Exploring a minibinder interface with ribosomal-protein-alanine N-acetyltransferase

The target, ribosomal-protein-alanine N-acetyltransferase from Lactobacillaceae: MMRDMHPMLRKFKSWFGRTAPASVLQFSTQPVTLQGITYQLKKAAEPDVPEMLAVERRIYAGRQPWDARAFHSELRRYDKALYLNAYQNGHLVAYIGTWFTPREAHVTNLAVDPDWQQRGLGRFLLETMIERARAAGTPRVTLEVRVDNMPAIALYHSVGFRDGAIKPNYYIADQMDARNMILDLPAEKESD

The starting 63-residue minibinder: EVNFDKYKDPSDLHRLLLNALYQGASSEFRERAKEYLRRRIAESTDGDEKDFLEMTLEDVEEI

The predicted pose of the binder on its target:
């Protein structure tokens, strides 16, 4: 006999779900201080795409793995995706995007401007999305990462992600494999 | 070349295809993806799976 589900979980009972709860996708602009530096966290919007592309170009040495259409497409998914931008002194320095479905919260992109790396910002953005997935009752957080991106893999392991399947030729442009990585979120959290 | 049959889970297929198109996959890749999705939709007997594959096809056509 199936257990009765909480009303919010009933909104996610579809195998693939088309809409995440509004509480998961809403985000009020707020400050955060990490290692003495204060950032403003804000929900990304389509007018922000030029600045997001600028960060992309700095990370990839002038290349843009995602173009403007990709960012616009992602930001228009207002019923299942949340993108957050981090600003320092009015300049965009990082962003993270996540799709929320009943099966998983899938991190689609996490980018930190090279001059702002190794200050805890990437980990903080990732943990922010993990906590939203936990609050929504989502069973896991997932992502893909290039198999050769050792710094990103190390970050994900340090947060508690485990290795999942290798996805062959996932990155079409250079035929690179992806590693799926998974953070399981227990249905009931115990106090420490 | 990527073998779409290695991505049988509709969620995995969706992620592969969107990421590839976001990174500028060729029009040949796009046409192969659409053909594969149409076949999977026609073969599917699960309404939720079919709905997800149809959403994926719409995304592939739009992006």
């Amino acid at each position: 006999m199936m257990r009765d589900m909480h009303p919010m979980l009933r909104k996610f009972k579809s195998w693939f779900g088309r809409t995440a709860p509004a509480s998961v996708l809403q985000f009020s602009t707020q400050p955060v201080t990490l290692q003495g530096i204060t950032y403003q966290l804000k929900k990304a919007a389509e007018p922000d795409v030029p600045e997001m592309l600028a960060v992309e170009r700095r990370i990839y040495a002038g290349r843009q793995p995602w173009d403007a259409r990709a960012f616009h497409s992602e930001l228009r998914r207002y019923d299942k995706a949340l993108y957050l931008n981090a600003y320092q002194n009015g300049h965009l320095v990082a962003y993270i995007g996540t799709w929320f479905t009943p099966r998983e919260a899938h991190v689609t992109n996490l980018a930190v401007d090279p001059d702002w790396q190794q200050r805890g910002l990437g980990r903080f953005l990732l943990e922010t999305m993990i906590e939203r997935a936990r609050a929504a009752g989502t069973p896991r957080v997932t992502l893909e990462v290039r198999v050769d991106n050792m710094p990103a893999i190390a970050l994900y392991h340090s947060v508690g992600f485990r290795d999942g399947a290798i996805k062959p030729n996932y990155y079409i442009a250079d035929q690179m494999d992806a590693r799926n990585m998974i953070l399981d979120l227990p249905a009931e959290k115990e106090s420490d | 070349e990527v073998n779409f049959d290695k991505y049988k889970d509709p969620s995995d297929l969706h992620r592969l295809l969107l990421n590839a198109l976001y990174q500028g996959a060729s029009s040949e890749f796009r046409e192969r993806a659409k053909e594969y999705l149409r076949r999977r939709i026609a073969e599917s007997t699960d309404g939720d799976e079919k709905d997800f594959l149809e959403m994926t096809l719409e995304d592939v056509e739009e992006i």

All structures and binding effects here came from computer prediction, not from experiment.

The binder's first helix lay across the target's Y170 and I172 loop and its strand residues W99 and H106. Binder Y22 reached target W66 and the helix bearing A70, S73 and E74. Basic target residues, including R69, R77 and K167, dotted the site. Each variant was built on the best design so far, called the parent sequence.

1. L16A reduced predicted binding. The helix 1 leucine had rested against target Y170, which alanine hardly reached, and binder Y7 and Y22 also lost contacts. That aromatic ring probably needed a larger hydrophobic partner.

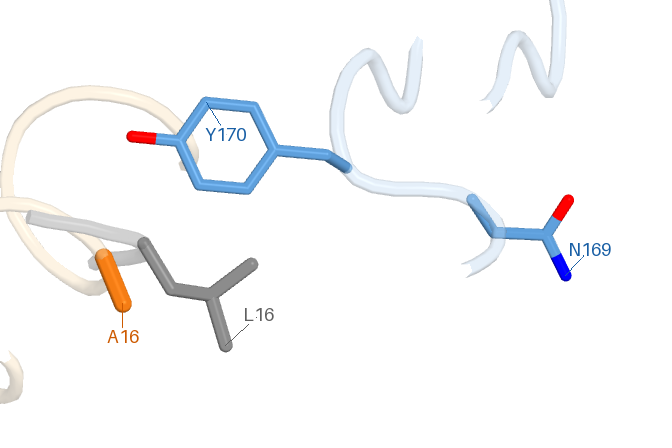
L16A near target N169 and Y170, with the old side chain gray, the new one orange and target residues blue, as in every close-up. The close-ups each come from a single predicted structure, whose polar contacts are dashed; the discussion ignores those that don't recur across predictions.

2. Modelling D59W suggested poorer binding. In helix 3, aspartate had formed a salt bridge with target R77. Tryptophan instead packed against target E74 and R77 and hydrogen-bonded to S73. New contacts also appeared elsewhere, but apparently did not make up for the lost charge pair.

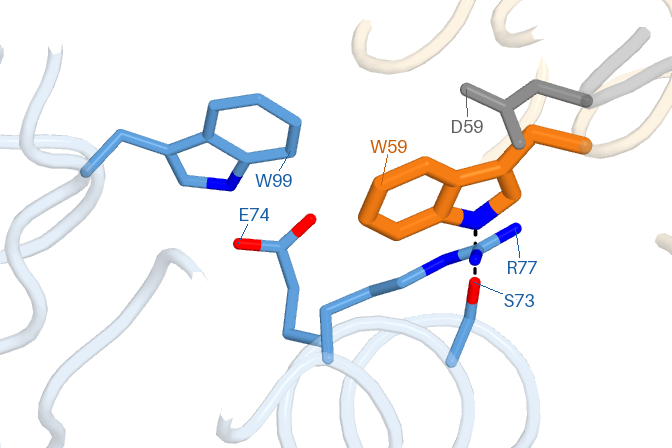
D59W with target S73, E74, R77 and W99.

3. In the modelled complex, E1Y bound less favorably than the parent sequence. Both glutamate and tyrosine at the N-terminus only grazed target N169, so the ring gained nothing. Binder P10 lost its contact with target W15, but the cause of the decline was unclear.

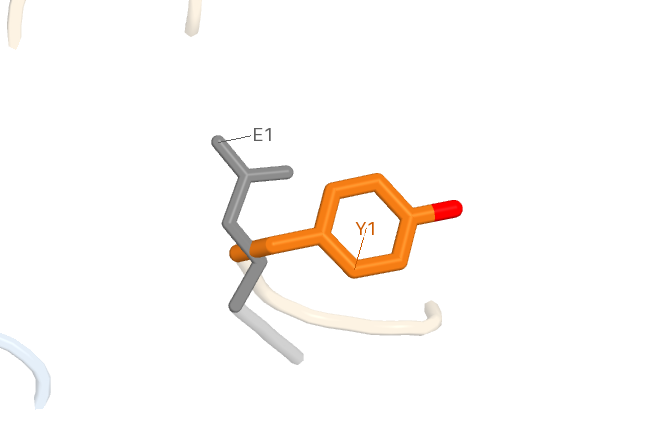
E1Y, with no target residue close enough to be drawn.

4. Combining L18D and A20W in helix 1 was predicted to reduce affinity sharply, and the complex could not be modelled with confidence. L18 had lightly brushed target R77, while A20 sat against target I172. Tryptophan may have been too bulky, or aspartate may have destabilized the helix; the pair did not separate these possibilities.

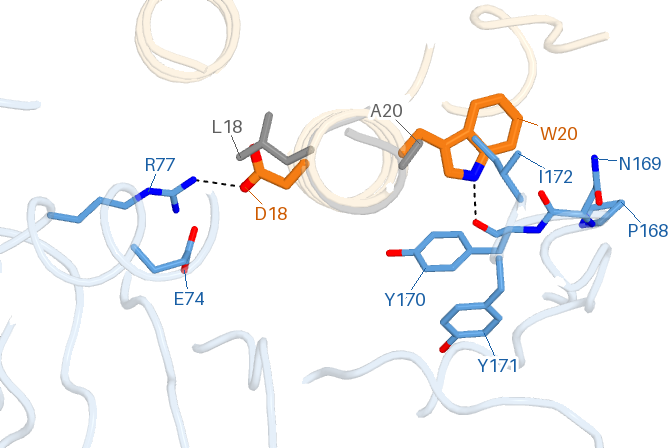
L18D and A20W with target E74, R77 and the P168 to I172 loop.

5. With D48E in place, the binder roughly matched the parent sequence in predicted binding. The helix 3 aspartate had touched target W15, whereas the longer glutamate found no stable partner. Binder P10 lost W15 too, suggesting that these contacts contributed little. The substitution was not kept.

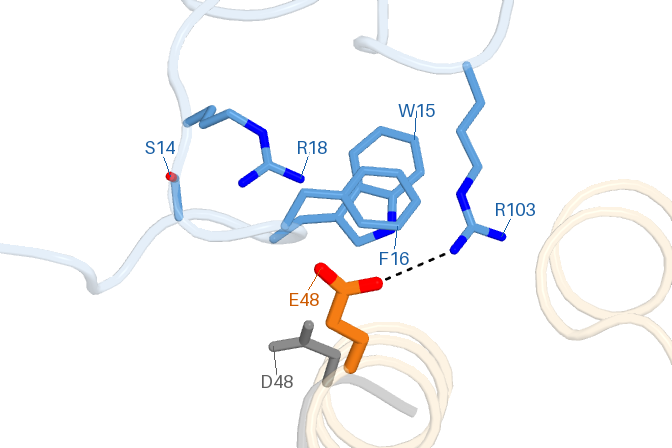
D48E with target S14, W15, F16, R18 and R103.

6. E1M was predicted to lower affinity. Methionine lost even the faint contact with target N169, and the binder shifted, giving up P10's contact with target W15 and I63's backbone hydrogen bond to target R69. Both replacements of E1 removed a negative charge, which may have mattered near a site with several basic residues.

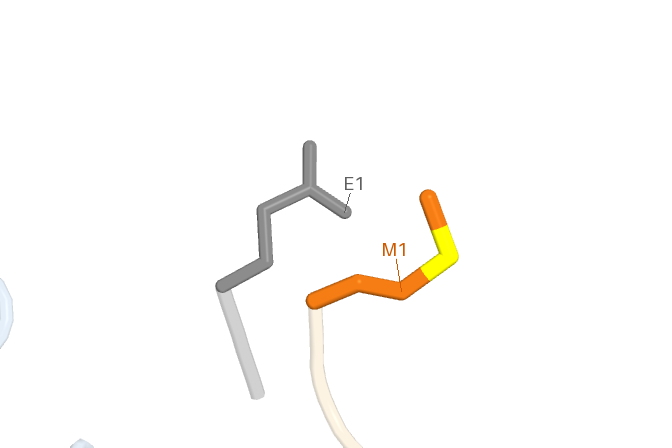
E1M, with no target residue near enough to show.

7. The computed effect of N19Q was negligible. In helix 1, asparagine had packed against target Y170. Glutamine kept that contact, reached target Y171 and hydrogen-bonded to target W66, while binder P10 lost target W15. Either amide seemed to fit, and N19 stayed.

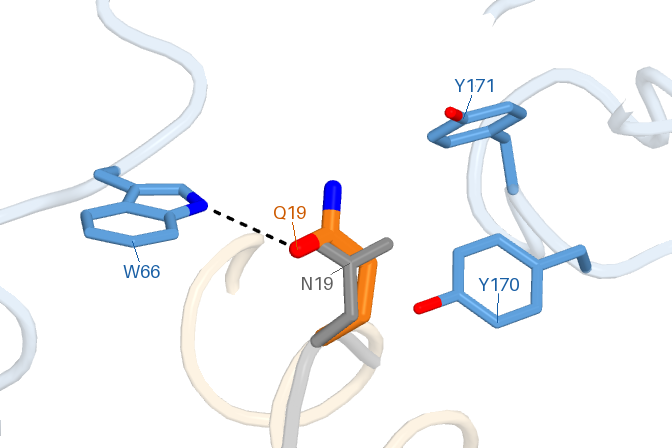
N19Q with target W66, Y170 and Y171.

8. Modelling P10A together with I63Y suggested better binding. Alanine in helix 1 gave up proline's contact with target W15. At the C-terminus, tyrosine kept isoleucine's backbone hydrogen bond to target R69, packed against R69, A70 and S73, and hydrogen-bonded to D67 and the A70 backbone. A ring with a polar tip plausibly suited this partly polar surface, though neither substitution was tested alone. Both entered the parent sequence.

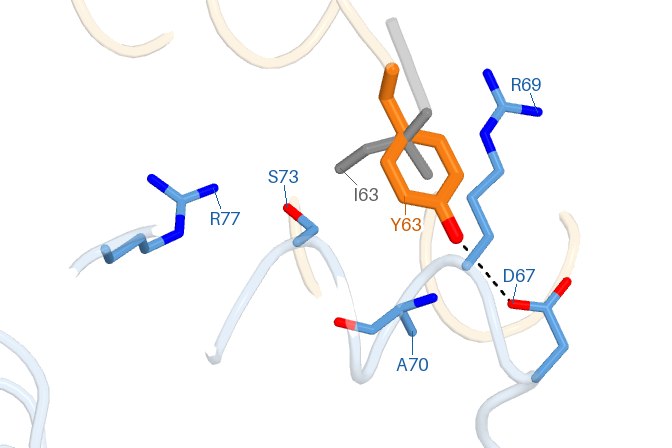
I63Y with target D67, R69, A70, S73 and R77.

9. In the model, D51V bound about as favorably as the parent sequence. The helix 3 aspartate had no consistent target partner, and valine only skimmed target K11. Binder V2, Q23 and F52 gained contacts while Y63 lost its packing against target S73. The position appeared peripheral, and D51 remained.

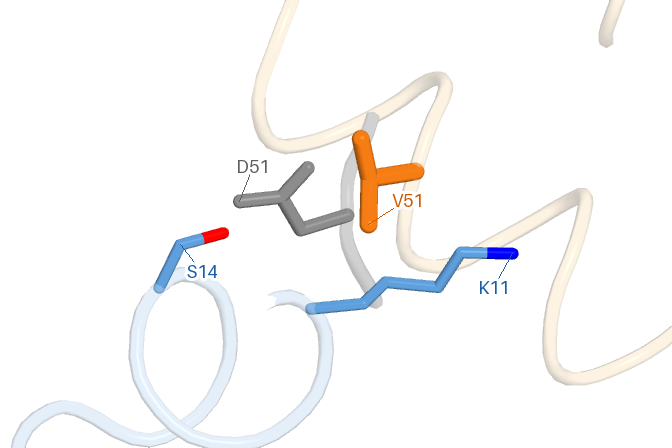
D51V with target K11 and S14.

10. Incorporating Q23E was predicted to boost affinity, and it joined the parent sequence. In helix 1, glutamine had made only glancing contact with target P65, W66 and Y171; glutamate extended this, just as lightly, to I172 and A173. Elsewhere, binder V2 gained a backbone hydrogen bond to target Q175, and Y7 packed against target P168. The added charge may have helped, but it formed no salt bridge, and local contacts did not explain the gain.

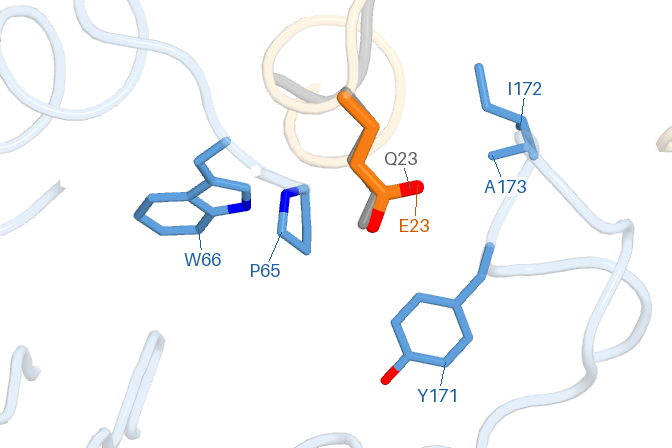
Q23E with target P65, W66, Y171, I172 and A173.

11. With S11L and R15H in helix 1, the binder was computed to perform about as well as the parent sequence. Leucine packed against target W99, R103 and E104, where serine had made no lasting contact. Histidine traded arginine's salt bridge with target E104 for a hydrogen bond, kept the H106 packing and the backbone bond to Y170, and reached W99. Binder F52 gained target W99 as L18 lost it. Gains and losses may have cancelled, and neither substitution was kept.

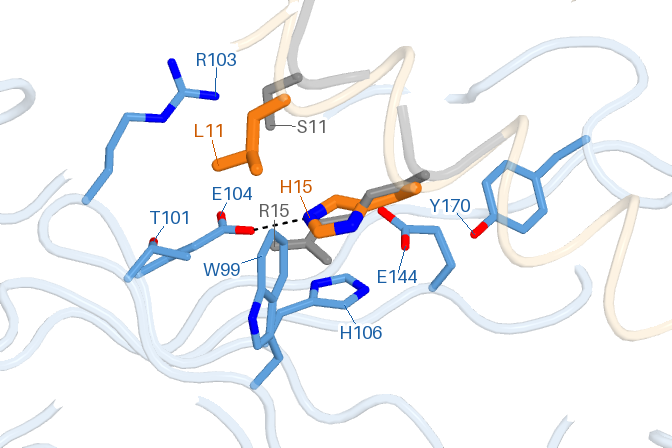
S11L and R15H with target W99, T101, R103, E104, H106, E144 and Y170.

12. D48E, tried on the updated parent sequence, was again predicted to leave affinity about the same. This time neither acid engaged the target consistently, in keeping with a position outside the core interface. D48 was retained.

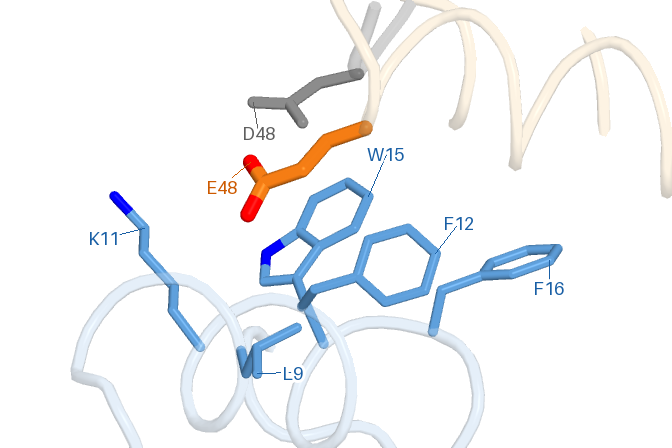
D48E with target L9, K11, F12, W15 and F16.

13. H14Q gave predicted binding comparable to the parent sequence. The helix 1 histidine had leaned on target W99, while glutamine only brushed W99 and K80. Binder R15 gained a salt bridge with target E144 but also approached the like-charged target K167. The histidine ring seemed dispensable, although it stayed.

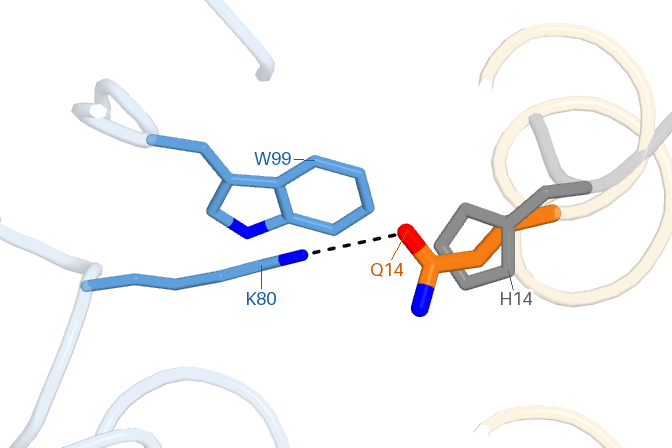
H14Q with target K80 and W99.

14. Modelling S11L alone suggested essentially unchanged binding. Unlike serine, leucine packed against target R103 and E104, but these charged residues probably offered little hydrophobic reward. Target R103 also paired with binder D9 and neared the like-charged binder R15, while Y22 lost its hydrogen bond to target R77. S11 was kept.

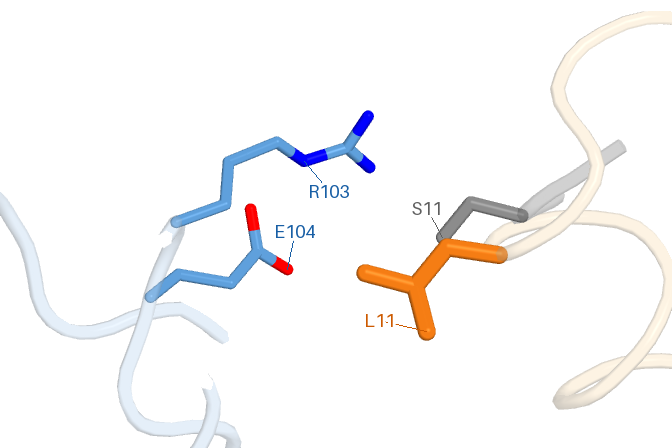
S11L with target R103 and E104.

15. In the modelled complex, E23L bound less favorably than the parent sequence. Leucine packed against target Y171 in place of glutamate's scattered light contacts, and binder Y22 lost its hydrogen bond to target R77. Since glutamate also beat glutamine, its charge may have counted for more than close packing.

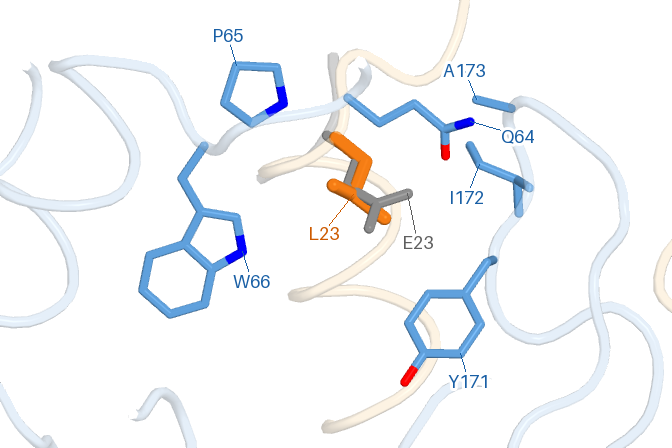
E23L with target Q64, P65, W66, Y171, I172 and A173.

The best design carried P10A, Q23E and I63Y. It was predicted to bind far better than the starting design, with a confidently modelled interface.

Its sequence: EVNFDKYKDASDLHRLLLNALYEGASSEFRERAKEYLRRRIAESTDGDEKDFLEMTLEDVEEY

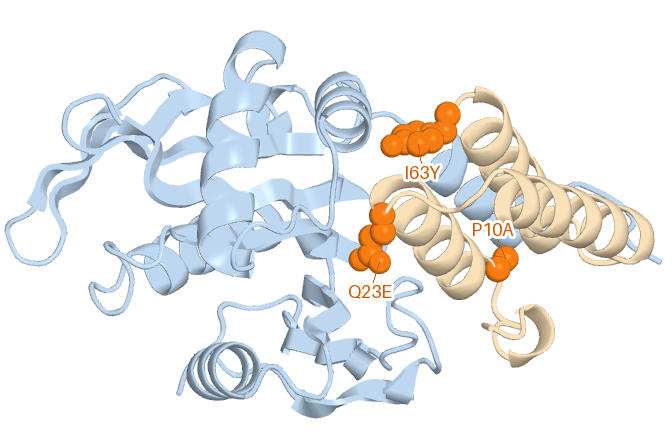
The final complex, with the target pale blue, the binder pale orange and side chains that differ from the start as orange spheres.

For this target, the predictions favored a first helix fitted against the Y170 loop: leucine rather than alanine at binder position 16, an amide at 19, and arginine at 15, though histidine was tolerated alongside S11L. Binder Y22 and Y63 packed and hydrogen-bonded along the target's R69 to E74 helix, while Y7 and D12 held target K167. Y7, D12 and Y22 were never substituted, and Y63 was introduced only with P10A.

The predictions also favored acids at binder positions 1, 23 and 59, the last pairing with target R77. They argued against hydrophobic or aromatic replacements there, and against combining aspartate at 18 with tryptophan at 20. The substitutions tried at 11, 14, 48 and 51 made little difference, and extra contacts alone did not reliably improve predicted binding.